Sequence changes in a minibinder designed against a germin-like protein

The target was a germin-like protein from vascular plants (Tracheophyta).

Target sequence: MNITGDFFTYTGFRAAMNMTMPMPPPALQNFTVTKATMMEFPALNGQSVSYAMLKFPSESVNPPHTHPRAAELLLVLNGTLCVGFIDTAGKLYTQDLEEGDMFVFPKGLVHYQYNPGQSPAVALSSFGSAAAGTVSVPVTVFGTGIDDAVLAKSFKTDVPTVQKLKLALTPPPKK

Starting binder sequence: DEELFEEFYREYGSLDEDDVREIIRKGRELYREHPELFKDESDVRSTMERALAFRLNWDNYYV

A model of the two together, with the target as the first chain:
Amino acid sequence: MNITGDFFTYTGFRAAMNMTMPMPPPALQNFTVTKATMMEFPALNGQSVSYAMLKFPSESVNPPHTHPRAAELLLVLNGTLCVGFIDTAGKLYTQDLEEGDMFVFPKGLVHYQYNPGQSPAVALSSFGSAAAGTVSVPVTVFGTGIDDAVLAKSFKTDVPTVQKLKLALTPPPKK
Amino acid sequence: DEELFEEFYREYGSLDEDDVREIIRKGRELYREHPELFKDESDVRSTMERALAFRLNWDNYYV
């Protein structure tokens, strides 16, 4: 085994850094993430840091989610972005970020990012873990098989309304 | 509803055929059993399209 600088190098962000490329067709545009965690970049194992590059087409959202093992520090590289998180007392903190602005999402708290503008936005997020994890709130709640009755009672609504949400938020079967 | 399947598959054909048919079946069934959840048939179609778009873009999200 010959370990060189290549082992400590991640090049997967090169295509993502091309901010002059045309956006995908609007009908298929969605928020995307390119991760550089220990899974993609093994040299990060044990180093307590990682990055993700986030791209937001016009009107796209990274829906409410958590990172259970790390805080996230987000830097807007291009465009503008609306962000927020909810603390343990239920208070919502929001901000409209411009290019060059930073925002911190405290560890484990529910948060989101949204591009309400007509131009794409790009952000770089750093995490205090090589494997921060991600738990999507809409998918976890509606896409994992929790009983309809439990969800209907939890959301103070009826079973058919829950079934409509599940229809839209169930991921494809794995294998 | 073979006509609707062909329309959806034309745009969402990267998905498994069974996934597209499942969305159509579930959307039709929900509308039949609970028409009050939808403004009209066009609203049912839009709901199906959002479900198809979600499945198509799933791998572009984090997990």
């Amino acid at each position: 085994m010959n370990i060189t600088g290549d082992f400590f190098t991640y090049t997967g962000f090169r295509a993502a850094m091309n901010m002059t490329m045309p956006m995908p067709p609007p009908a298929l545009q969605n928020f995307t993430v390119t991760k550089a965690t220990m899974m993609e970049f093994p040299a990060l194992n044990g180093q307590s840091v990682s990055y993700a590059m986030l791209k937001f087409p016009s009107e796209s959202v990274n829906p409410p989610h958590t990172h259970p093992r790390a805080a996230e520090l987000l830097l807007v590289l291009n465009g503008t972005l609306c962000v927020g998180f909810i603390d343990t007392a239920g208070k919502l903190y929001t901000q409209d970020l411009e290019e060059g602005d930073m925002f911190v999402f405290p560890k484990g708290l529910v948060h989101y990012q949204y591009n309400p503008g007509q131009s794409p936005a790009v952000a770089l997020s750093s995490f205090g873990s090589a494997a921060a994890g991600t738990v999507s709130v809409p998918v976890t709640v509606f896409g994992t098989g929790i009983d309809d009755a439990v969800l209907a009672k939890s959301f103070k609504t009826d079973v058919p309304t829950v079934q409509k949400l599940k229809l839209a938020l169930t991921p494809p079967p794995k294998k | 509803d073979e006509e609707l399947f062909e329309e959806f598959y034309r745009e969402y054909g990267s998905l498994d055929e069974d996934d597209v048919r499942e969305i159509i079946r579930k959307g039709r069934e929900l509308y039949r059993e609970h028409p009050e959840l939808f403004k009209d048939e066009s609203d049912v179609r839009s709901t199906m399209e959002r479900a198809l778009a979600f499945r198509l873009n799933w791998d572009n999200y984090y997990v």

All structures and mutational effects described here were inferred from computational predictions, and none was measured.

The first variant combined D19N, in the binder's second helix, with R55S, in its third. D19 had rested against target P173 and R55 against target P172. Relative to the starting design, the pair was predicted to be deleterious and was discarded. N19 stayed on P173, while S55 left P172 and hydrogen-bonded to the backbone of target T170. A short polar side chain may have been a poor substitute for arginine's long stem against the proline ring.

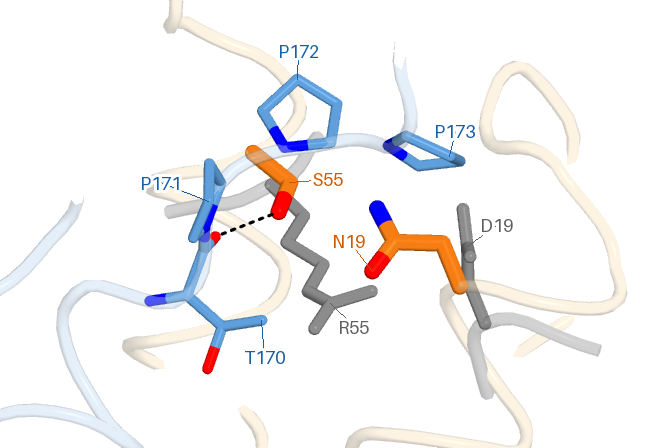
R55S and D19N beside target T170 to P173, with old side chains in gray, new ones in orange and target residues in blue. Here and below, any dashes link polar atoms that lie close in one sampled model; only those that persist from model to model count as bonds in the text.

T47F, F54H and Y62V all altered the third helix. T47 had only grazed target K164 and L167, F54 had packed against target V139, L169 and T170, and Y62 had no consistent contact. This variant was predicted to be beneficial and became the parent, the design on which subsequent mutations were made. F47 lay across target K164, L167 and A168, a helical surface whose aliphatic groups suit an aromatic ring. H54 kept the contact with L169 and hydrogen-bonded to its backbone, and the backbone of V62 bonded to target K35. Any of these could have contributed.

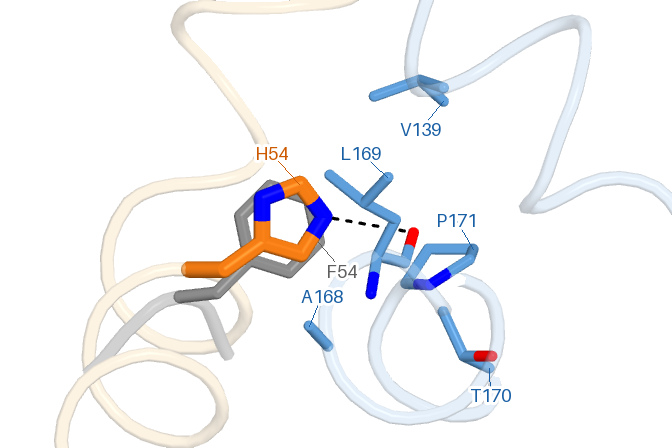
F54H among target V139, A168, L169 and T170.

F47Y added a hydroxyl to the ring lying on target K164, L167 and A168, while Y61G removed a ring that touched target F31, P63 and V139. The prediction was strongly deleterious, and the parent was kept. The binder could no longer be placed with confidence. Burying a hydroxyl, losing aromatic packing and weakening a helix with glycine were all possible causes.

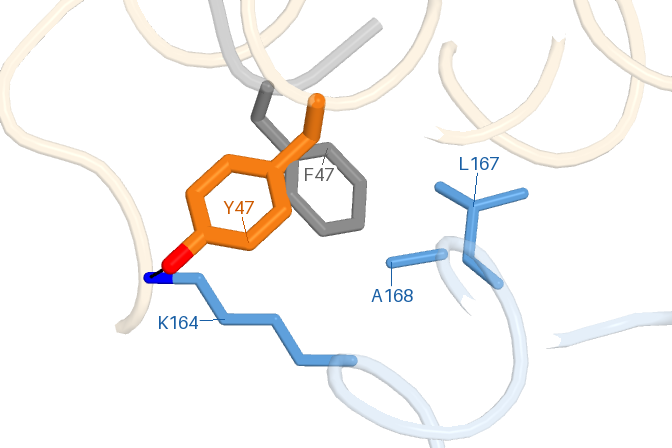
F47Y with target K164, L167 and A168.

Also in the third helix, A53N replaced a residue with no lasting target contact, and W58Y replaced one that lay against target P172. Predicted to be beneficial, both were carried forward. N53 hydrogen-bonded to target N30, and Y58 reached target V139 and P171 as well as P172. Aromatic rings pack well against proline, and the smaller ring may have fitted better, although its effect could not be separated from that of the new hydrogen bond.

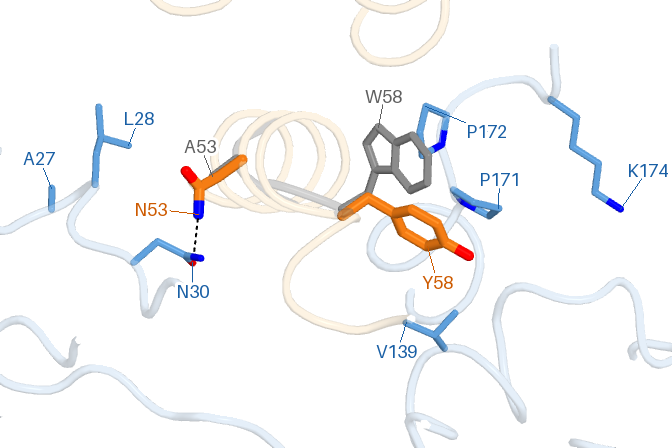
W58Y and A53N near target N30, V139, P171 and P172.

N57H, N60G and Y61K changed the end of the same helix. N57 had touched target N30, N60 had lain along target F31 to V33 with hydrogen bonds to their backbone, and Y61 had bonded to N30 while packing against target F31 and P63. The combination was predicted to be deleterious and was not retained. H57 still met N30, but G60 lost its hold on the target, and K61 made only a backbone hydrogen bond to target K35. The side chains removed at 60 and 61 had probably helped anchor this end of the binder.

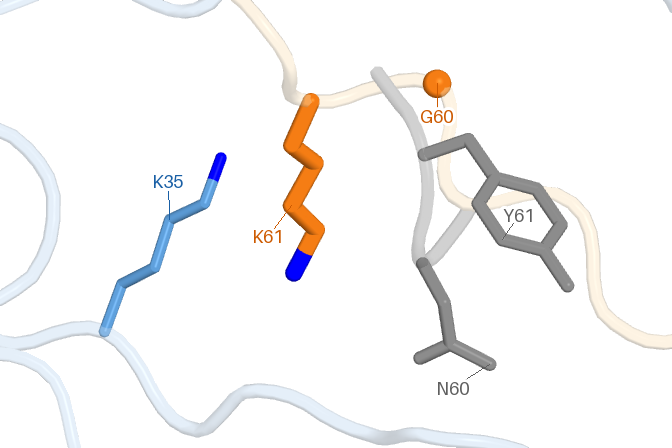
Y61K and N60G near target K35, with the old binder superimposed on the new pose.

E33K reversed a charge in the second helix that made no regular target contact, and V62Y restored tyrosine where valine had brushed target T134 and V139. A deleterious effect was predicted, so the parent stood. K33 remained clear of the target. Y62 packed against V139 and bonded through its backbone to target K35, but binder N60 lost its packing against target V33. The larger ring may have displaced its neighbors.

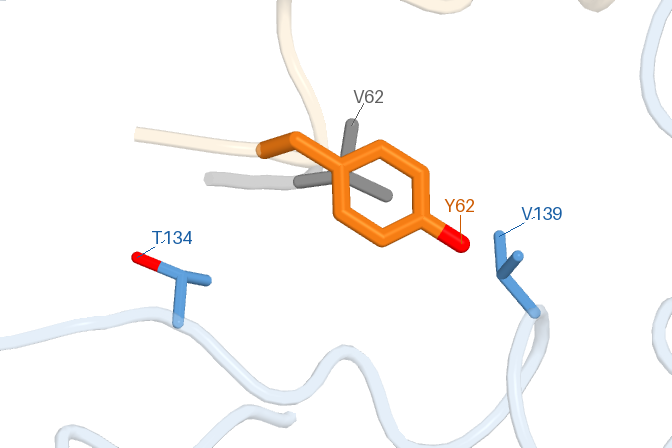
V62Y beside target T134 and V139.

E49R changed a third-helix residue that did not engage the target, and V63Q changed the binder's C-terminal residue, which lightly touched target K35 and T134. This pair was predicted to be beneficial and defined the new parent. R49 also stayed off the target, whereas Q63 formed backbone hydrogen bonds with K35 and T134. A polar residue may suit this terminal site, though an indirect effect of the charge reversal was not excluded.

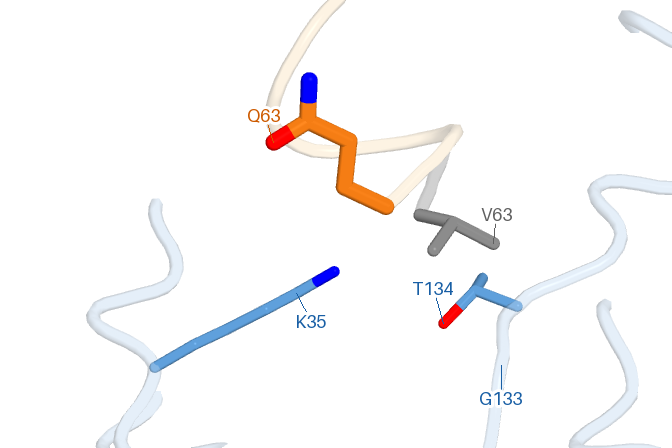
V63Q with target K35, G133 and T134.

The next variant carried Y12N, L37E and V62N. Y12, in a binder loop, had contacted target L28, and V62 had contacted target V139. L37, in another loop, had packed against target P160 and K164, with a backbone hydrogen bond to the latter. The set was predicted to be strongly deleterious and was dropped. N12 remained on L28, but N62 left V139. E37 gained a hydrogen bond to target T161, yet stopped packing against K164 and brought its negative charge near target D158. Repulsion and lost nonpolar contact were plausible causes.

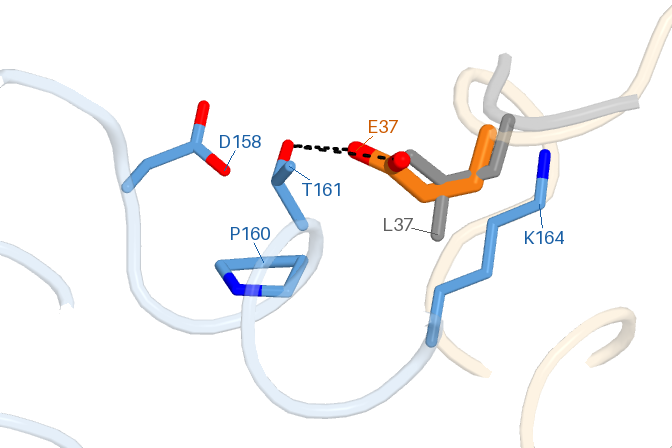
L37E among target D158, P160, T161 and K164.

I23L altered a second-helix residue in marginal contact with target L167, and N53W replaced the asparagine bonded to target N30. Together they were predicted to be neutral, leaving the parent unchanged. L23 packed against L167, and W53 spread over target L28 to N30 while keeping a hydrogen bond to N30. Binder Y12, however, lost contact with L28, which may have offset the added packing.

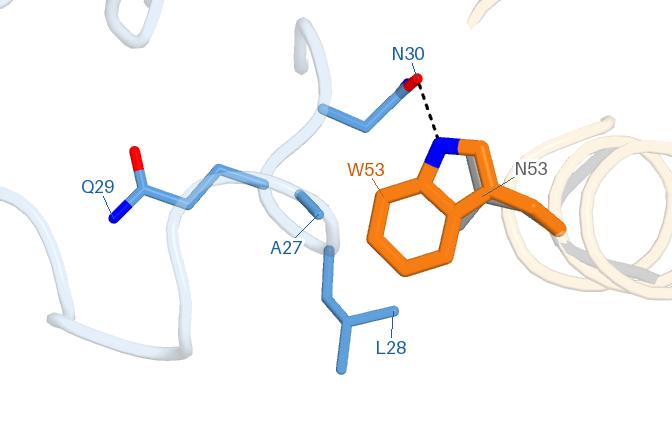
N53W alongside target A27, L28, Q29 and N30.

I23F placed a ring at the same marginal contact with target L167, and Q63V reverted the terminal residue that bonded to target K35 and T134. These mutations were predicted to be deleterious, and neither was kept. F23 packed against L167 and V63 preserved the backbone hydrogen bonds, so the contacts offered no clear explanation.

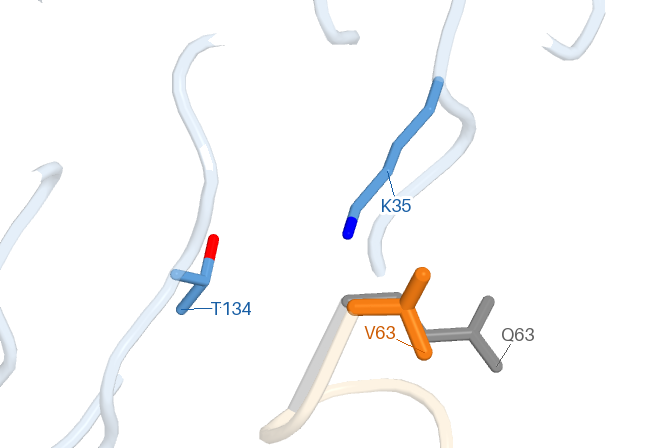
Q63V beside target K35 and T134.

L37E was then paired with N60Y, replacing the leucine on target P160 and K164 and the asparagine bonded to the backbone of target F31 and V33. The predicted effect was strongly deleterious, and the variant was rejected. No reliable binding arrangement emerged. Glutamate may again have been repelled by target D158, and tyrosine may have been too bulky to sit against the target backbone.

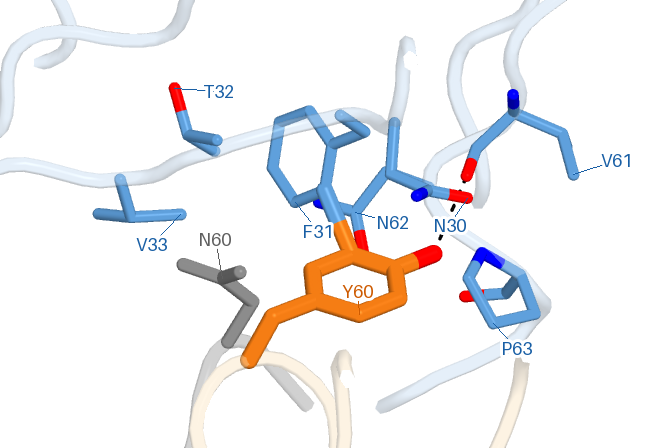
N60Y near target N30 to V33 and P63.

E11Y changed a first-helix residue at the fringe of target L28, while N60H changed the asparagine bonded to target F31 and V33. With a neutral prediction, this variant did not replace the parent. Y11 packed against L28. H60 lay along target F31 to V33 and kept the hydrogen bond to the V33 backbone, suggesting that another compact hydrogen-bond donor could stand in for asparagine.

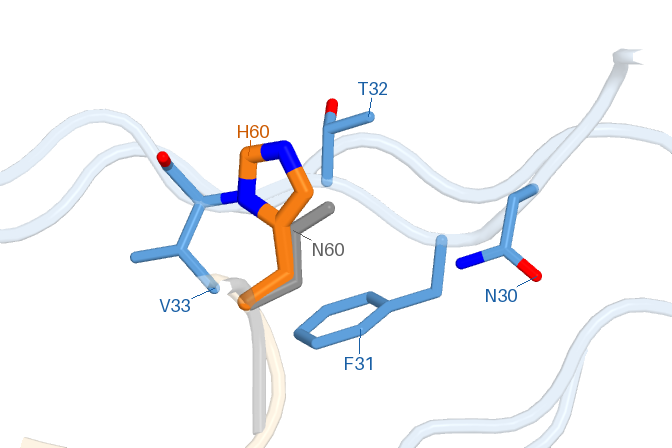
N60H along target N30, F31, T32 and V33.

E11I, H54T and V62Y were introduced together. E11 had skimmed target L28, H54 had bonded to the backbone of target L169, and V62 had rested on target V139. The variant was predicted to be deleterious and was set aside. I11 packed against L28, and the hydrogen bond from position 54 moved to target A168. Y62 made extensive contact with target V135, V139 and T140, but binder N60 lost its packing on target T32 and its bond to target V33. As before, tyrosine at 62 seemed to gain contacts at the expense of N60.

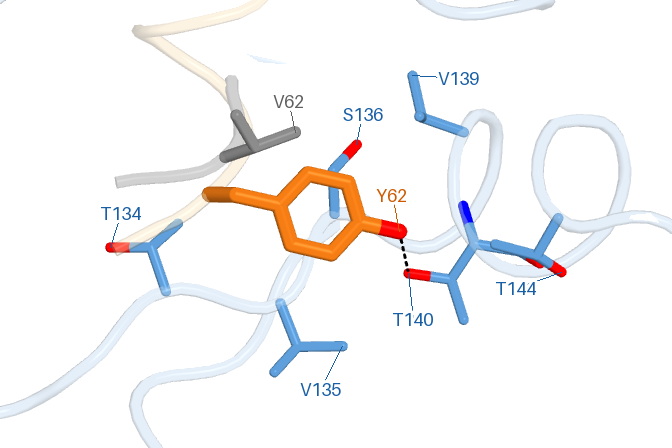
V62Y with target T134, V135, S136, V139 and T140.

H54N and Q63V replaced the histidine bonded to target L169 and the glutamine bonded to target K35 and T134. They were predicted to be deleterious, and the parent was retained. Like threonine, N54 still touched L169 but bonded to the backbone of target A168, while V63 made only glancing contacts. Shorter side chains at 54 may have been unable to reproduce the histidine's geometry, although the terminal mutation could also have been responsible.

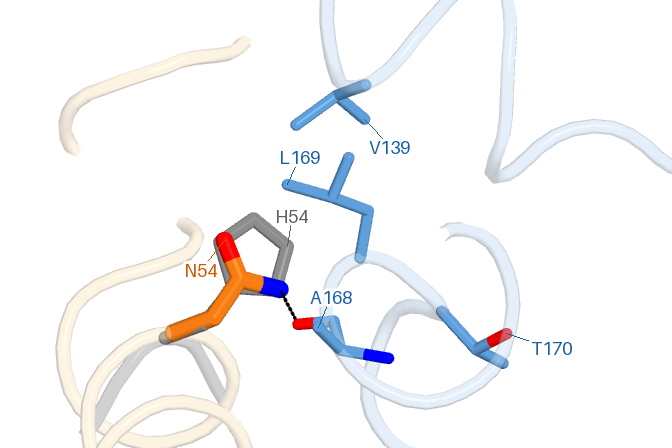
H54N near target V139, A168, L169 and T170.

E11M altered the glutamate bordering target L28, and K26V shortened a second-helix lysine lying on target L167. This pair, predicted to be deleterious, was not adopted. M11 packed against target A27 and L28, and V26 still reached L167. The contacts did not account for the result, though valine is generally less favorable than lysine in a helix.

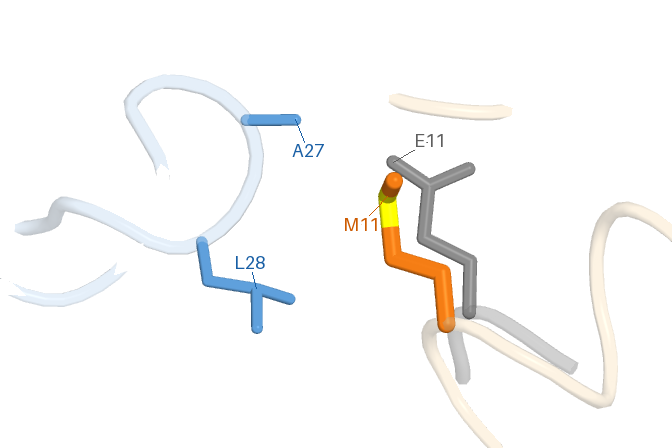
E11M beside target A27 and L28.

L37F enlarged the residue on target P160 and K164, and Y61N removed the ring that packed against target P63 and bonded to target N30. A strongly deleterious effect was predicted, and both were discarded. F37 packed against target P160, T161 and K164 but lacked the backbone hydrogen bond. N61 only grazed target N30 to T32, and binder N60 came away from target F31. Two separate anchors thus appeared to have been disturbed at once.

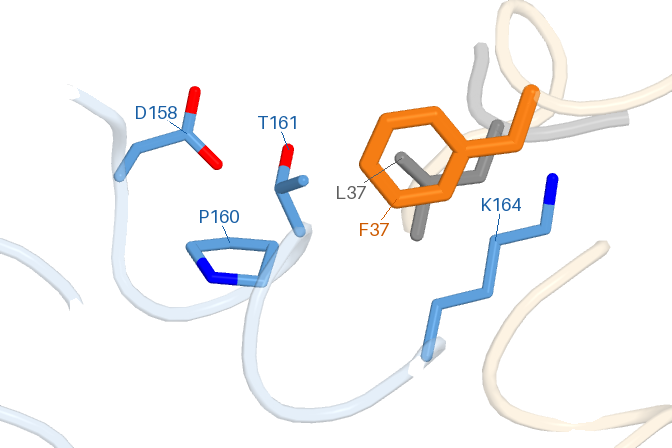
L37F among target D158, P160, T161 and K164.

Y12W, G27M and L30I changed the loop tyrosine on target L28 and two second-helix residues, G27 just within reach of target L167 and L30 against target K164. The outcome was predicted to be deleterious, so the parent remained. W12 stayed on L28, M27 packed against L167, and I30 shifted to target Q163. Meanwhile, binder L37 lost its packing on K164, and binder F47 lost L167 and A168. The methionine may have crowded a surface that F47 already covered.

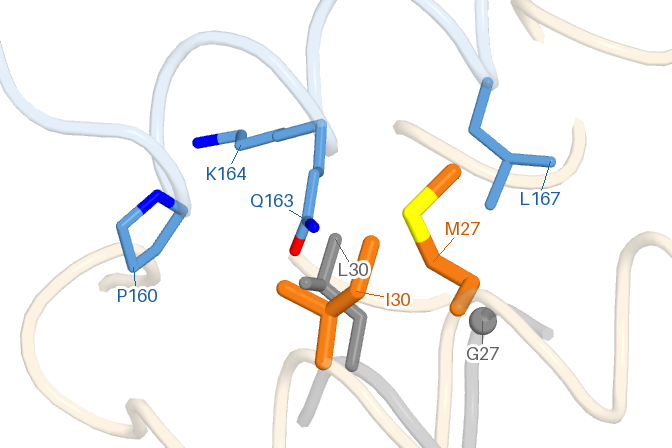
L30I and G27M near target P160, Q163, K164 and L167.

The best design overall carried T47F, E49R, A53N, F54H, W58Y, Y62V and V63Q. Its interface was modelled with confidence, and these mutations together were predicted to be strongly beneficial relative to the starting design.

Final binder sequence: DEELFEEFYREYGSLDEDDVREIIRKGRELYREHPELFKDESDVRSFMRRALNHRLNYDNYVQ

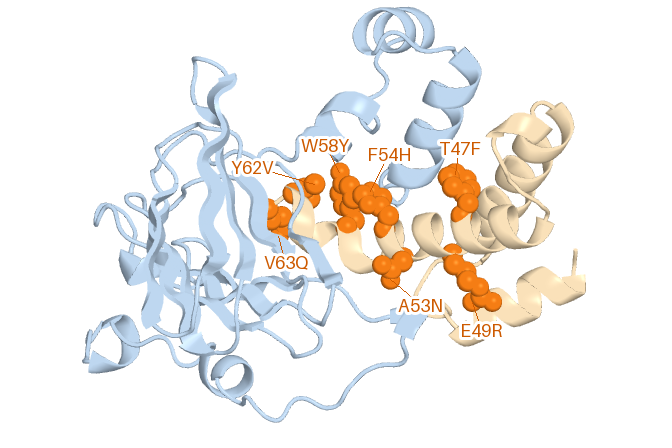
The final complex, with the target in pale blue, the binder in pale orange and side chains that differ from the start as orange spheres.

Because mutations were always combined, preferences at single positions remained inferences. On the target's helical surface from P160 to L169, the predictions favored nonpolar packing from binder L30, L37 and F47, with H54 bonding to the backbone of target L169. Against target V139, P171 and P172, they favored tyrosine at binder position 58. Around target N30 to V33, they favored hydrogen-bonding side chains, with asparagine at binder position 53, asparagine or histidine at 60, and a tyrosine at 61 that also reached target P63. A compact valine at 62 and a polar glutamine at 63 completed the binder's interface.

The predictions disfavored variants that placed an acid near target D158, replaced binder L37 or Y61, shortened H54, or put glycine or tyrosine at 60. Extra bulk at binder positions 27 and 62 coincided with the loss of established contacts, and added packing around target L28 brought no predicted gain.